The surface this nanobody covered was made mostly of two strands, one from each end of the target chain, and a neighbouring helix. It offered backbone groups for hydrogen bonding, along with a patch of hydrophobic side chains. The target was a fibrinogen C-terminal domain-containing protein from Mytilus, or possibly one domain of it. Every structure and binding effect described here was computed, not measured.

Target sequence: MRLYFIGNDNLHKILSTQNYKLRIDLEDWNGETRYAEYDTFVVGNENTNYMLTIAGYSGDAGDCMINPPRGSMYQINGMEFTTLDSDNDKHGSINAAVSKHSGWWFKYSTDANLNGKFYTTEQTHNDAIYWQSLHSAEVSLKSVSMKIKPN

Starting nanobody: QVQLVESGGGPVEAGGSLRLSCAASGRTSSIQAMAWFRQAPGKEREFLSVLNWSGTTLSIADSVKGRFTMSRDPAKITVYLQMNGLKPEDTAVYYCAAAYDLLLSPSGILIPVDDWGQGTQVTVSS

Here is the predicted structure of the unmutated complex.
Amino acid sequence: MRLYFIGNDNLHKILSTQNYKLRIDLEDWNGETRYAEYDTFVVGNENTNYMLTIAGYSGDAGDCMINPPRGSMYQINGMEFTTLDSDNDKHGSINAAVSKHSGWWFKYSTDANLNGKFYTTEQTHNDAIYWQSLHSAEVSLKSVSMKIKPN
Amino acid sequence: QVQLVESGGGPVEAGGSLRLSCAASGRTSSIQAMAWFRQAPGKEREFLSVLNWSGTTLSIADSVKGRFTMSRDPAKITVYLQMNGLKPEDTAVYYCAAAYDLLLSPSGILIPVDDWGQGTQVTVSS
């Protein structure tokens, strides 16, 4: 039996109860495992449009969230959650940035697309679940997990 | 593994109060959240409340909001469920649960239950 809380309002409430770190574990289709940790992981309330504050990178995956390989237009610290509440119709077409299954803290794009589309084989797609620094490209991962732990 | 032992159940008259306790032992440092559930005869197990290990209540079910309060004793690995204004429909076996991980998913935060207690019976007479 599982519990879950839906939406960024609940994420904000949980993260406000104490300091949490974010742990990300990644596996590619070659069986290589990598991880990233962020000592600060905070999501603001609705008044901030659930603004992300993330800091204190460590790990062996490369820092795709704060210091992404493709530069500052791909970093997500301080970004507001771009969402599902797309007031305009999506184009109906499959633009990965627009048609992704969930929202994310995009500036213009991201080097860490952990809410992207899961592919059952290794593929290069702009809507995939990817961590840019692993393959220097938007290459789908075999698995990803995101956990929060008290800091 | 964490062992969970509930206590404080029993018979109570409608309108009355009970306080349930759940003591955790074993590898309690693994616990990130604790929860209360209940199961009435012939029904599915129902979520009631969950708190994180800092002692903050993260959620409470609408069916018991305003009547039930979850809390934690910081000196012990023990959580409580204070139940006020009890009704015959609150009759159930009440279960304590522990979770080791808080996962992020596209649909929100997922808290998988890792360990269950044996349950304690609450019977509310009219």

The binder's CDR3 loop formed backbone hydrogen bonds to both strands: Leu102 and Leu104 paired with target Ile148 and Met146, and Ile109 and Ile111 with target Phe5 and Leu3. CDR2 reached the helix, while framework aromatics covered target Met1 and Leu3. Each variant was made from the incumbent, the best design up to that point.

## Pro112

Methionine in place of the binder's Pro112 weakened the modelled interaction. This CDR3 proline had only grazed target Met1 and Arg2, and the variant could not be placed reliably. Proline restricts the backbone, so its value may have been in shaping the loop.

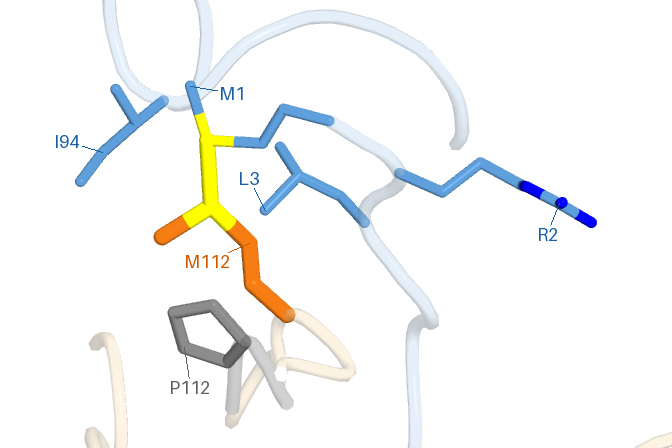
Methionine in place of Pro112 near target Met1, Arg2 and Leu3, with the old side chain gray, the new one orange and target residues blue. The close-ups each come from a single predicted structure, whose polar contacts are dashed; the text counts only contacts that most of the models share.

## Trp53, Ser59 and Leu103

Arginine in place of Trp53, tyrosine in place of Ser59 and aspartate in place of Leu103 were together predicted to impair binding severely. In CDR2, Trp53 had made no consistent contact and Ser59 had touched target Phe5. In CDR3, Leu103 had rested against target Lys147. Aspartate could attract that lysine but offers little to its hydrocarbon stem. With no dependable model of the complex, the three effects could not be separated.

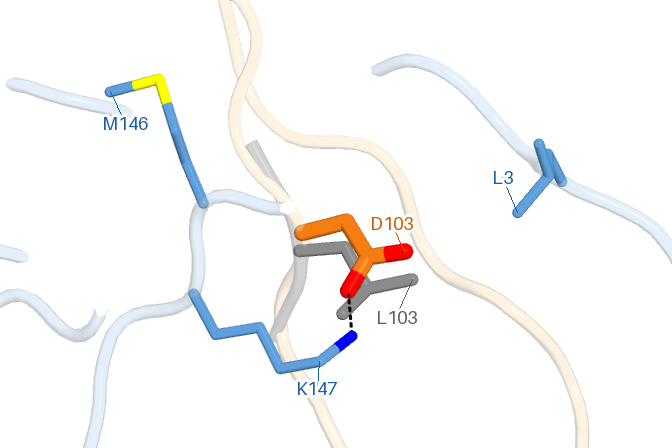
Aspartate in place of Leu103, with target Leu3, Met146 and Lys147.

## Ser59, Asp101 and Leu110

With arginine in place of both Ser59 and Leu110, and glutamate in place of Asp101, the modelled interaction got weaker. Ser59 had met target Phe5, while Asp101 in CDR3 had formed salt bridges to target Lys147 and Lys149. Leu110 had lain against target Arg2 and Tyr4, where another positive charge might be repelled, though the new contacts were uncertain.

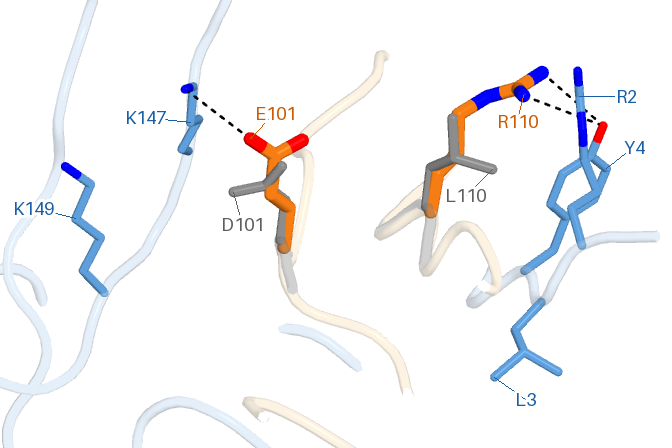
Arginine in place of Leu110 and glutamate in place of Asp101, with target Arg2, Tyr4, Lys147 and Lys149.

## Ser59, Leu103 and Ile109

Isoleucine in place of Ser59, glutamate in place of Leu103 and phenylalanine in place of Ile109 made predicted binding much weaker. The first two positions had contacted target Phe5 and Lys147, respectively, and Ile109 had nestled among target Phe5, Leu11 and Ile14. A rigid ring may have crowded that space, but it was never tried alone, and no clear binding arrangement emerged.

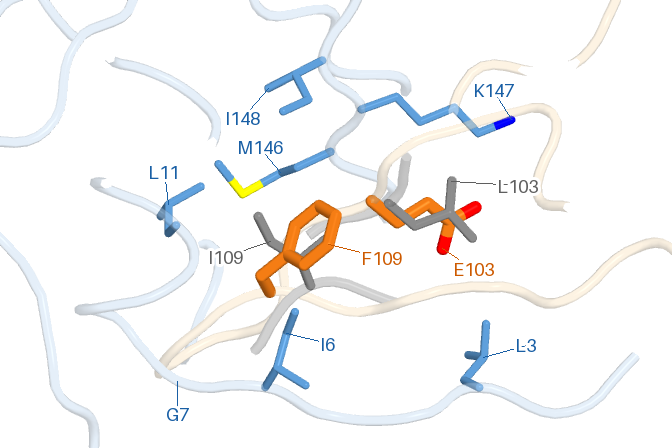
Phenylalanine in place of Ile109 and glutamate in place of Leu103, with target residues including Leu11, Lys147 and Ile148.

## Ser29, Asp101 and Leu104

Phenylalanine in place of both Ser29 and Asp101, with serine in place of Leu104, was predicted to impair binding. Ser29 in CDR1 had lacked a stable partner. The other mutations removed the charge facing the target's lysines and a leucine that fitted against target Phe41, Met146 and Ile148. Either loss could have mattered, and the variant's position remained unresolved.

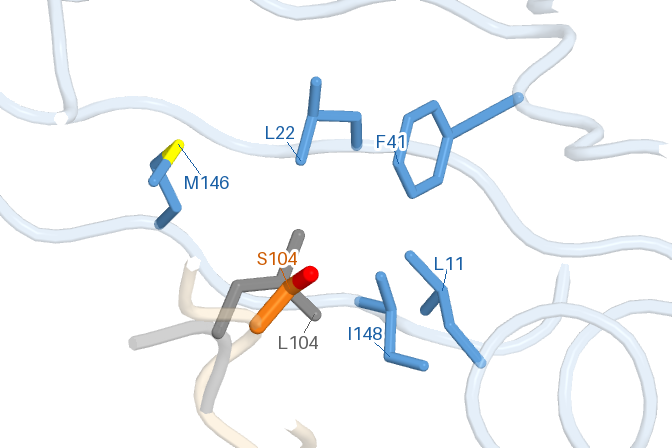
Serine in place of Leu104, overlaid on the incumbent's pose beside target Phe41, Met146 and Ile148.

## Gln32

Alanine in place of Gln32 sharply weakened the modelled interaction. This CDR1 glutamine had leaned on target Pro150, which a methyl group might not reach. The variant gave no trustworthy pose, and that contact alone hardly explained so large an effect.

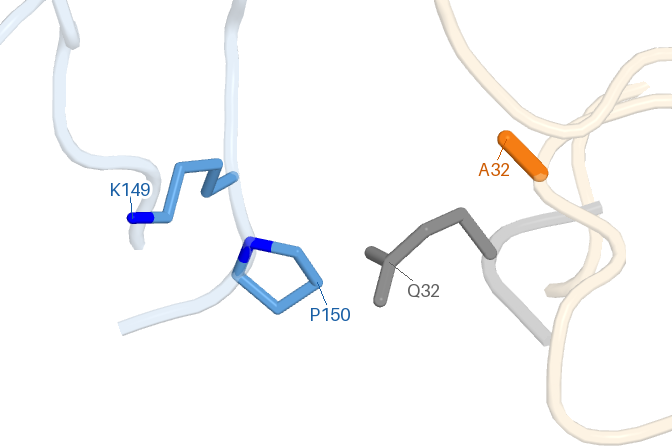
Alanine in place of Gln32, with target Lys149 and Pro150.

## Thr56, Leu102 and Leu104

A variant with tyrosine in place of Thr56, histidine in place of Leu102 and methionine in place of Leu104 was predicted to bind less well. Thr56 in CDR2 had touched target Thr17, and both leucines had pressed against target Ile148. Polar histidine may have suited that greasy surface poorly, although the new contacts could not be established.

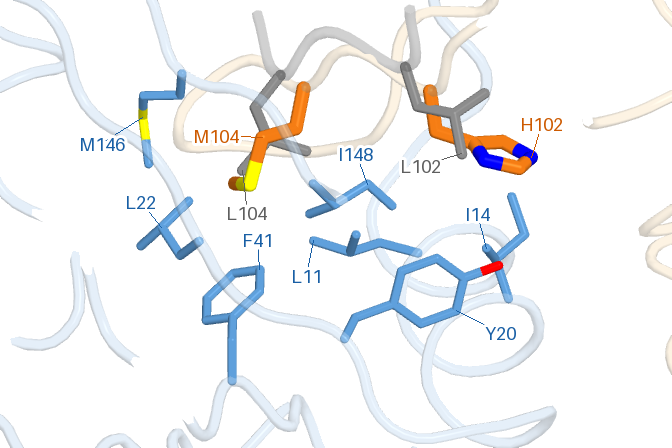
Methionine in place of Leu104 and histidine in place of Leu102, with target Tyr20, Phe41, Met146 and Ile148.

## Ile111

Putting tryptophan in place of Ile111 impaired predicted binding. The isoleucine had sat against target Phe5 while its backbone bonded to target Leu3. A bulky indole could have disturbed this pairing, but the model was too uncertain to show it.

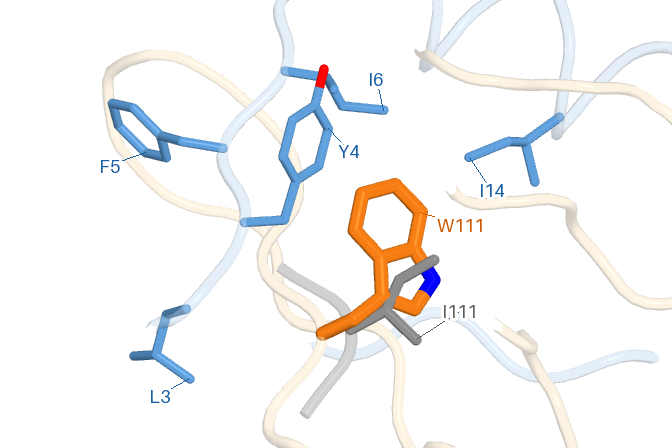
Tryptophan in place of Ile111, with target Leu3, Tyr4 and Phe5.

## Leu102

Valine in place of Leu102 left the modelled interaction weaker. Leucine had engaged target Ile148 through both packing and a backbone hydrogen bond. Valine's contacts were unresolved, but it is shorter and branches closer to the backbone, so it may have fitted less snugly.

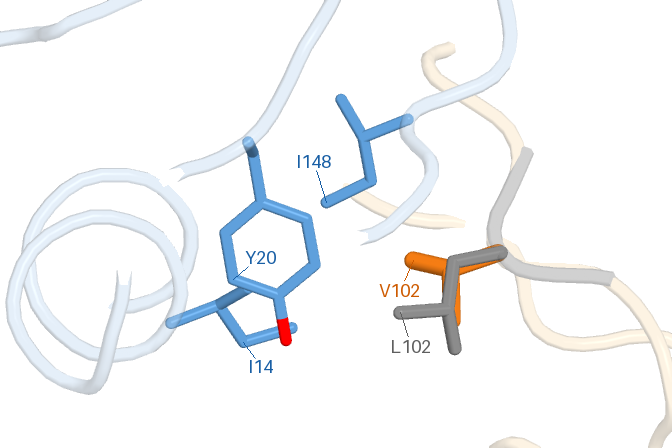
Valine in place of Leu102, with target Ile14, Tyr20 and Ile148.

## Ser107

Leucine in place of Ser107 was predicted to improve binding, and this variant became the incumbent. The CDR3 serine had only skimmed the target from Tyr4 to Gly7. The binder now shifted, and leucine settled against target Tyr50, Phe81 and Trp105. Binder Pro106 also gained contact with target Phe81 and Trp104, and binder Leu104 with target Leu11. Burying more hydrophobic surface plausibly explained the gain.

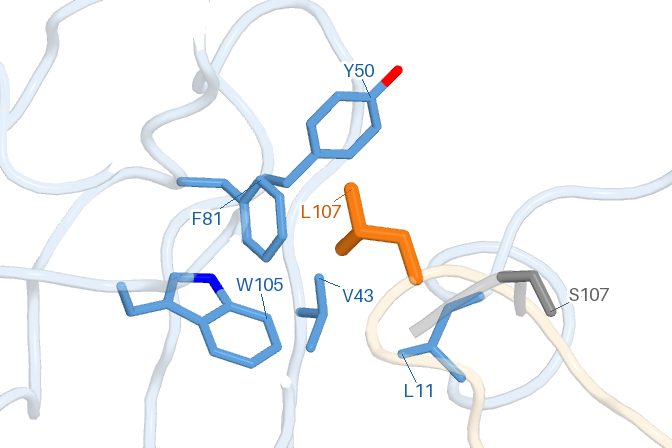
Leucine in place of Ser107 near target Tyr50, Phe81 and Trp105, with the old binder overlaid on the new pose.

## Gln32 revisited

With asparagine in place of Gln32, the computed interaction weakened. The shorter amide still reached target Pro150, but binder Asp101 lost its salt bridge to target Lys149. Together with the alanine result, this suggested that glutamine's length helped position nearby parts of the interface.

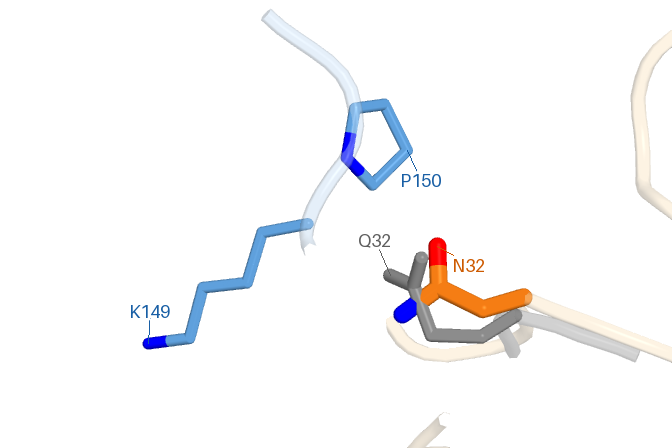
Asparagine in place of Gln32, with target Lys149 and Pro150.

## Ser54, Ser59 and Leu110

Glycine in place of Ser54, arginine in place of Ser59 and valine in place of Leu110 strengthened the modelled interaction, and all three were carried forward. In the previous incumbent, Ser59 had touched target Gly7 and hydrogen-bonded to the backbone of target Asn8. Arginine, with its long stem and polar tip, instead lay against target Phe5 and bonded to the backbone of target Tyr4. Position 110 exchanged target Ile6 for Arg2 and Tyr4, while position 54 in CDR2 still only brushed target Gln18.

The binder moved again, bringing its Phe37 onto target Met1 and its Phe47 and Val50 onto target Leu3. Its Pro106 left target Phe81 and Trp104, and its Leu104 left target Ile148. No single mutation could take the credit, especially as Arg59 had also appeared in a variant predicted to bind less well.

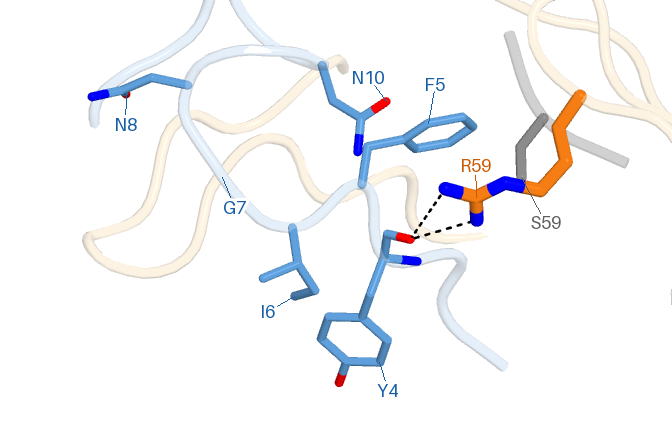
Arginine in place of Ser59, with target Tyr4, Phe5, Gly7 and Asn8.

## Pro112 revisited

Tryptophan in place of Pro112 caused a large drop in predicted binding. Proline had still made only glancing contact with target Met1 and Arg2, and the variant had no well-defined pose. As with methionine, a change in loop shape seemed likelier than lost packing.

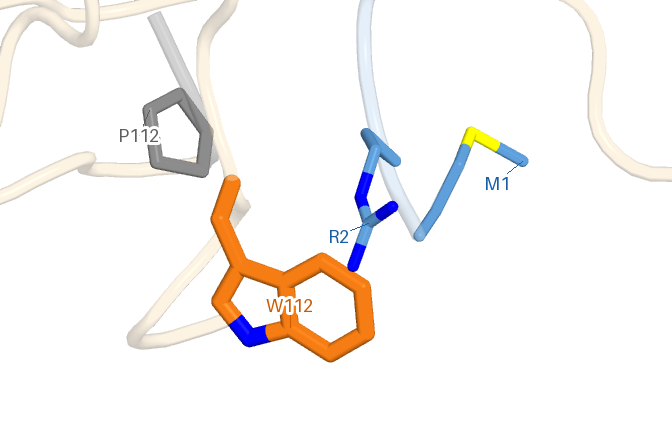
Tryptophan in place of Pro112, with target Met1 and Arg2.

## Leu102 revisited

Methionine in place of Leu102 made the modelled interaction stronger and joined the incumbent. Like the leucine it replaced, it contacted target Tyr20 and Ile148 and kept the backbone bond to the latter. The new contacts lay elsewhere: the backbone of binder Gly54 bonded to target Gln18, binder Ile109 reached target Ile148, and binder Val113 met target Met1. A flexible, unbranched side chain may have let the whole interface settle.

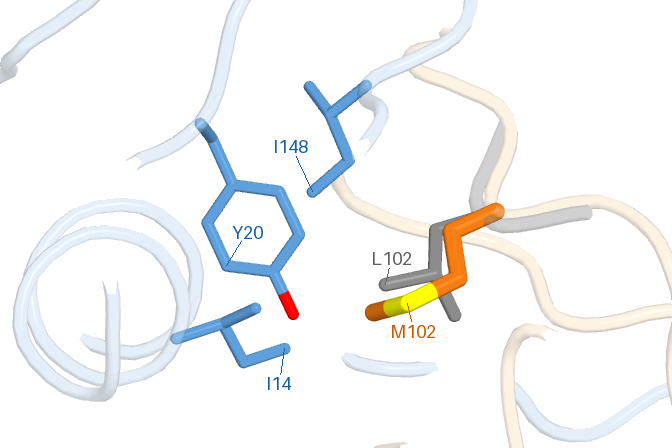
Methionine in place of Leu102, with target Ile14, Tyr20 and Ile148.

## Arg59, Tyr100 and Leu104

Serine in place of both Arg59 and Leu104, plus aspartate in place of Tyr100, greatly impaired predicted binding. Tyr100 in CDR3 had held no lasting contact, but Arg59 had engaged target Tyr4 and Phe5, and Leu104 had covered target Leu11, Phe41 and Met146. Small, polar serines probably left these surfaces poorly covered, though no reliable structure confirmed it.

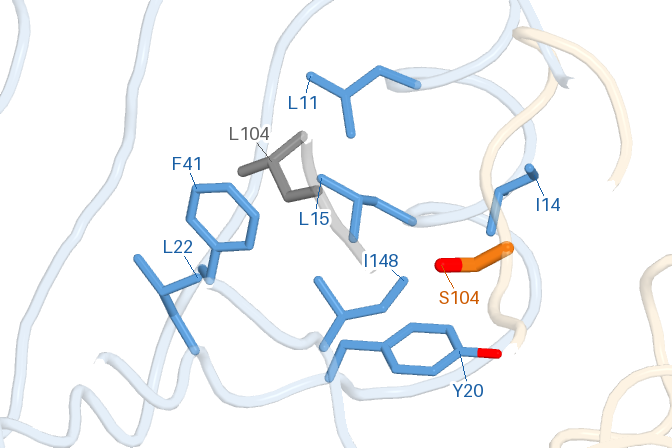
Serine in place of Leu104, overlaid on the incumbent's pose near target Leu11, Phe41 and Ile148.

## Met102

Histidine in place of Met102 made the modelled interaction far weaker. Methionine had rested on target Tyr20 and Ile148, whereas the histidine variant could not be positioned with confidence. This time histidine came alone, supporting the idea that a rigid, polar ring suited the site badly.

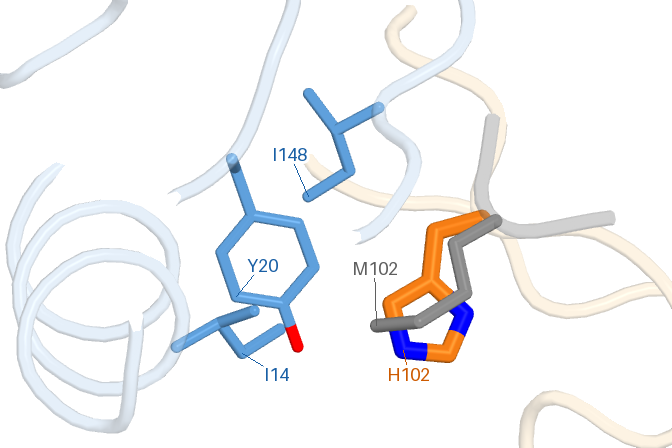
Histidine in place of Met102, with target Ile14, Tyr20 and Ile148.

## The resulting design

The best design carried glycine in place of Ser54, arginine in place of Ser59, methionine in place of Leu102, leucine in place of Ser107 and valine in place of Leu110. Its interface was modelled with confidence, and its predicted binding was far better than at the start.

Final nanobody: QVQLVESGGGPVEAGGSLRLSCAASGRTSSIQAMAWFRQAPGKEREFLSVLNWGGTTLRIADSVKGRFTMSRDPAKITVYLQMNGLKPEDTAVYYCAAAYDMLLSPLGIVIPVDDWGQGTQVTVSS

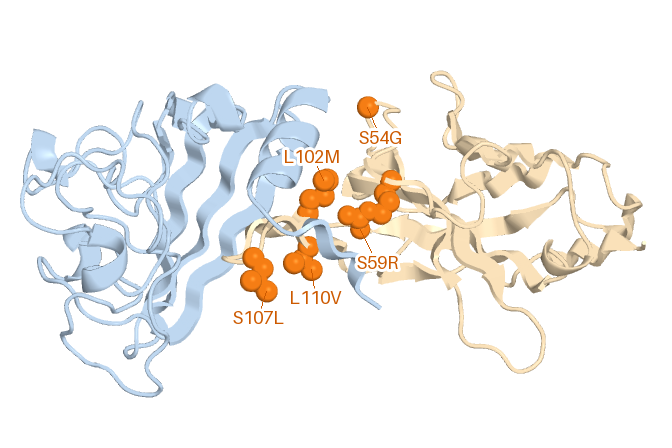
The whole final complex, with the target pale blue, the binder pale orange and side chains that differ from the start as orange spheres.

## What the predictions favored

The predictions favored a CDR3 that bonded to the backbones of both target strands and covered the adjoining hydrophobic surface with Leu104, Ile109 and Ile111. Binder position 102 did best with a long, flexible, nonpolar side chain. Leucine beat serine at 107, although its aromatic contacts did not persist, and it ended with a backbone bond to target Gly7.

Around this core, the favored binder kept Gln32 against target Pro150, acidic Asp101 beside target Lys147, and framework aromatics over target Met1 and Leu3. Its Gly54, Arg59 and Val110 were supported only as a set.

Single mutations in the binder argued against shortening Gln32, replacing Pro112 with a large side chain, putting tryptophan at 111, or using valine or histidine at 102. Acidic residues at 103 and serine at 104 also looked unfavorable, though only combined mutations tested them.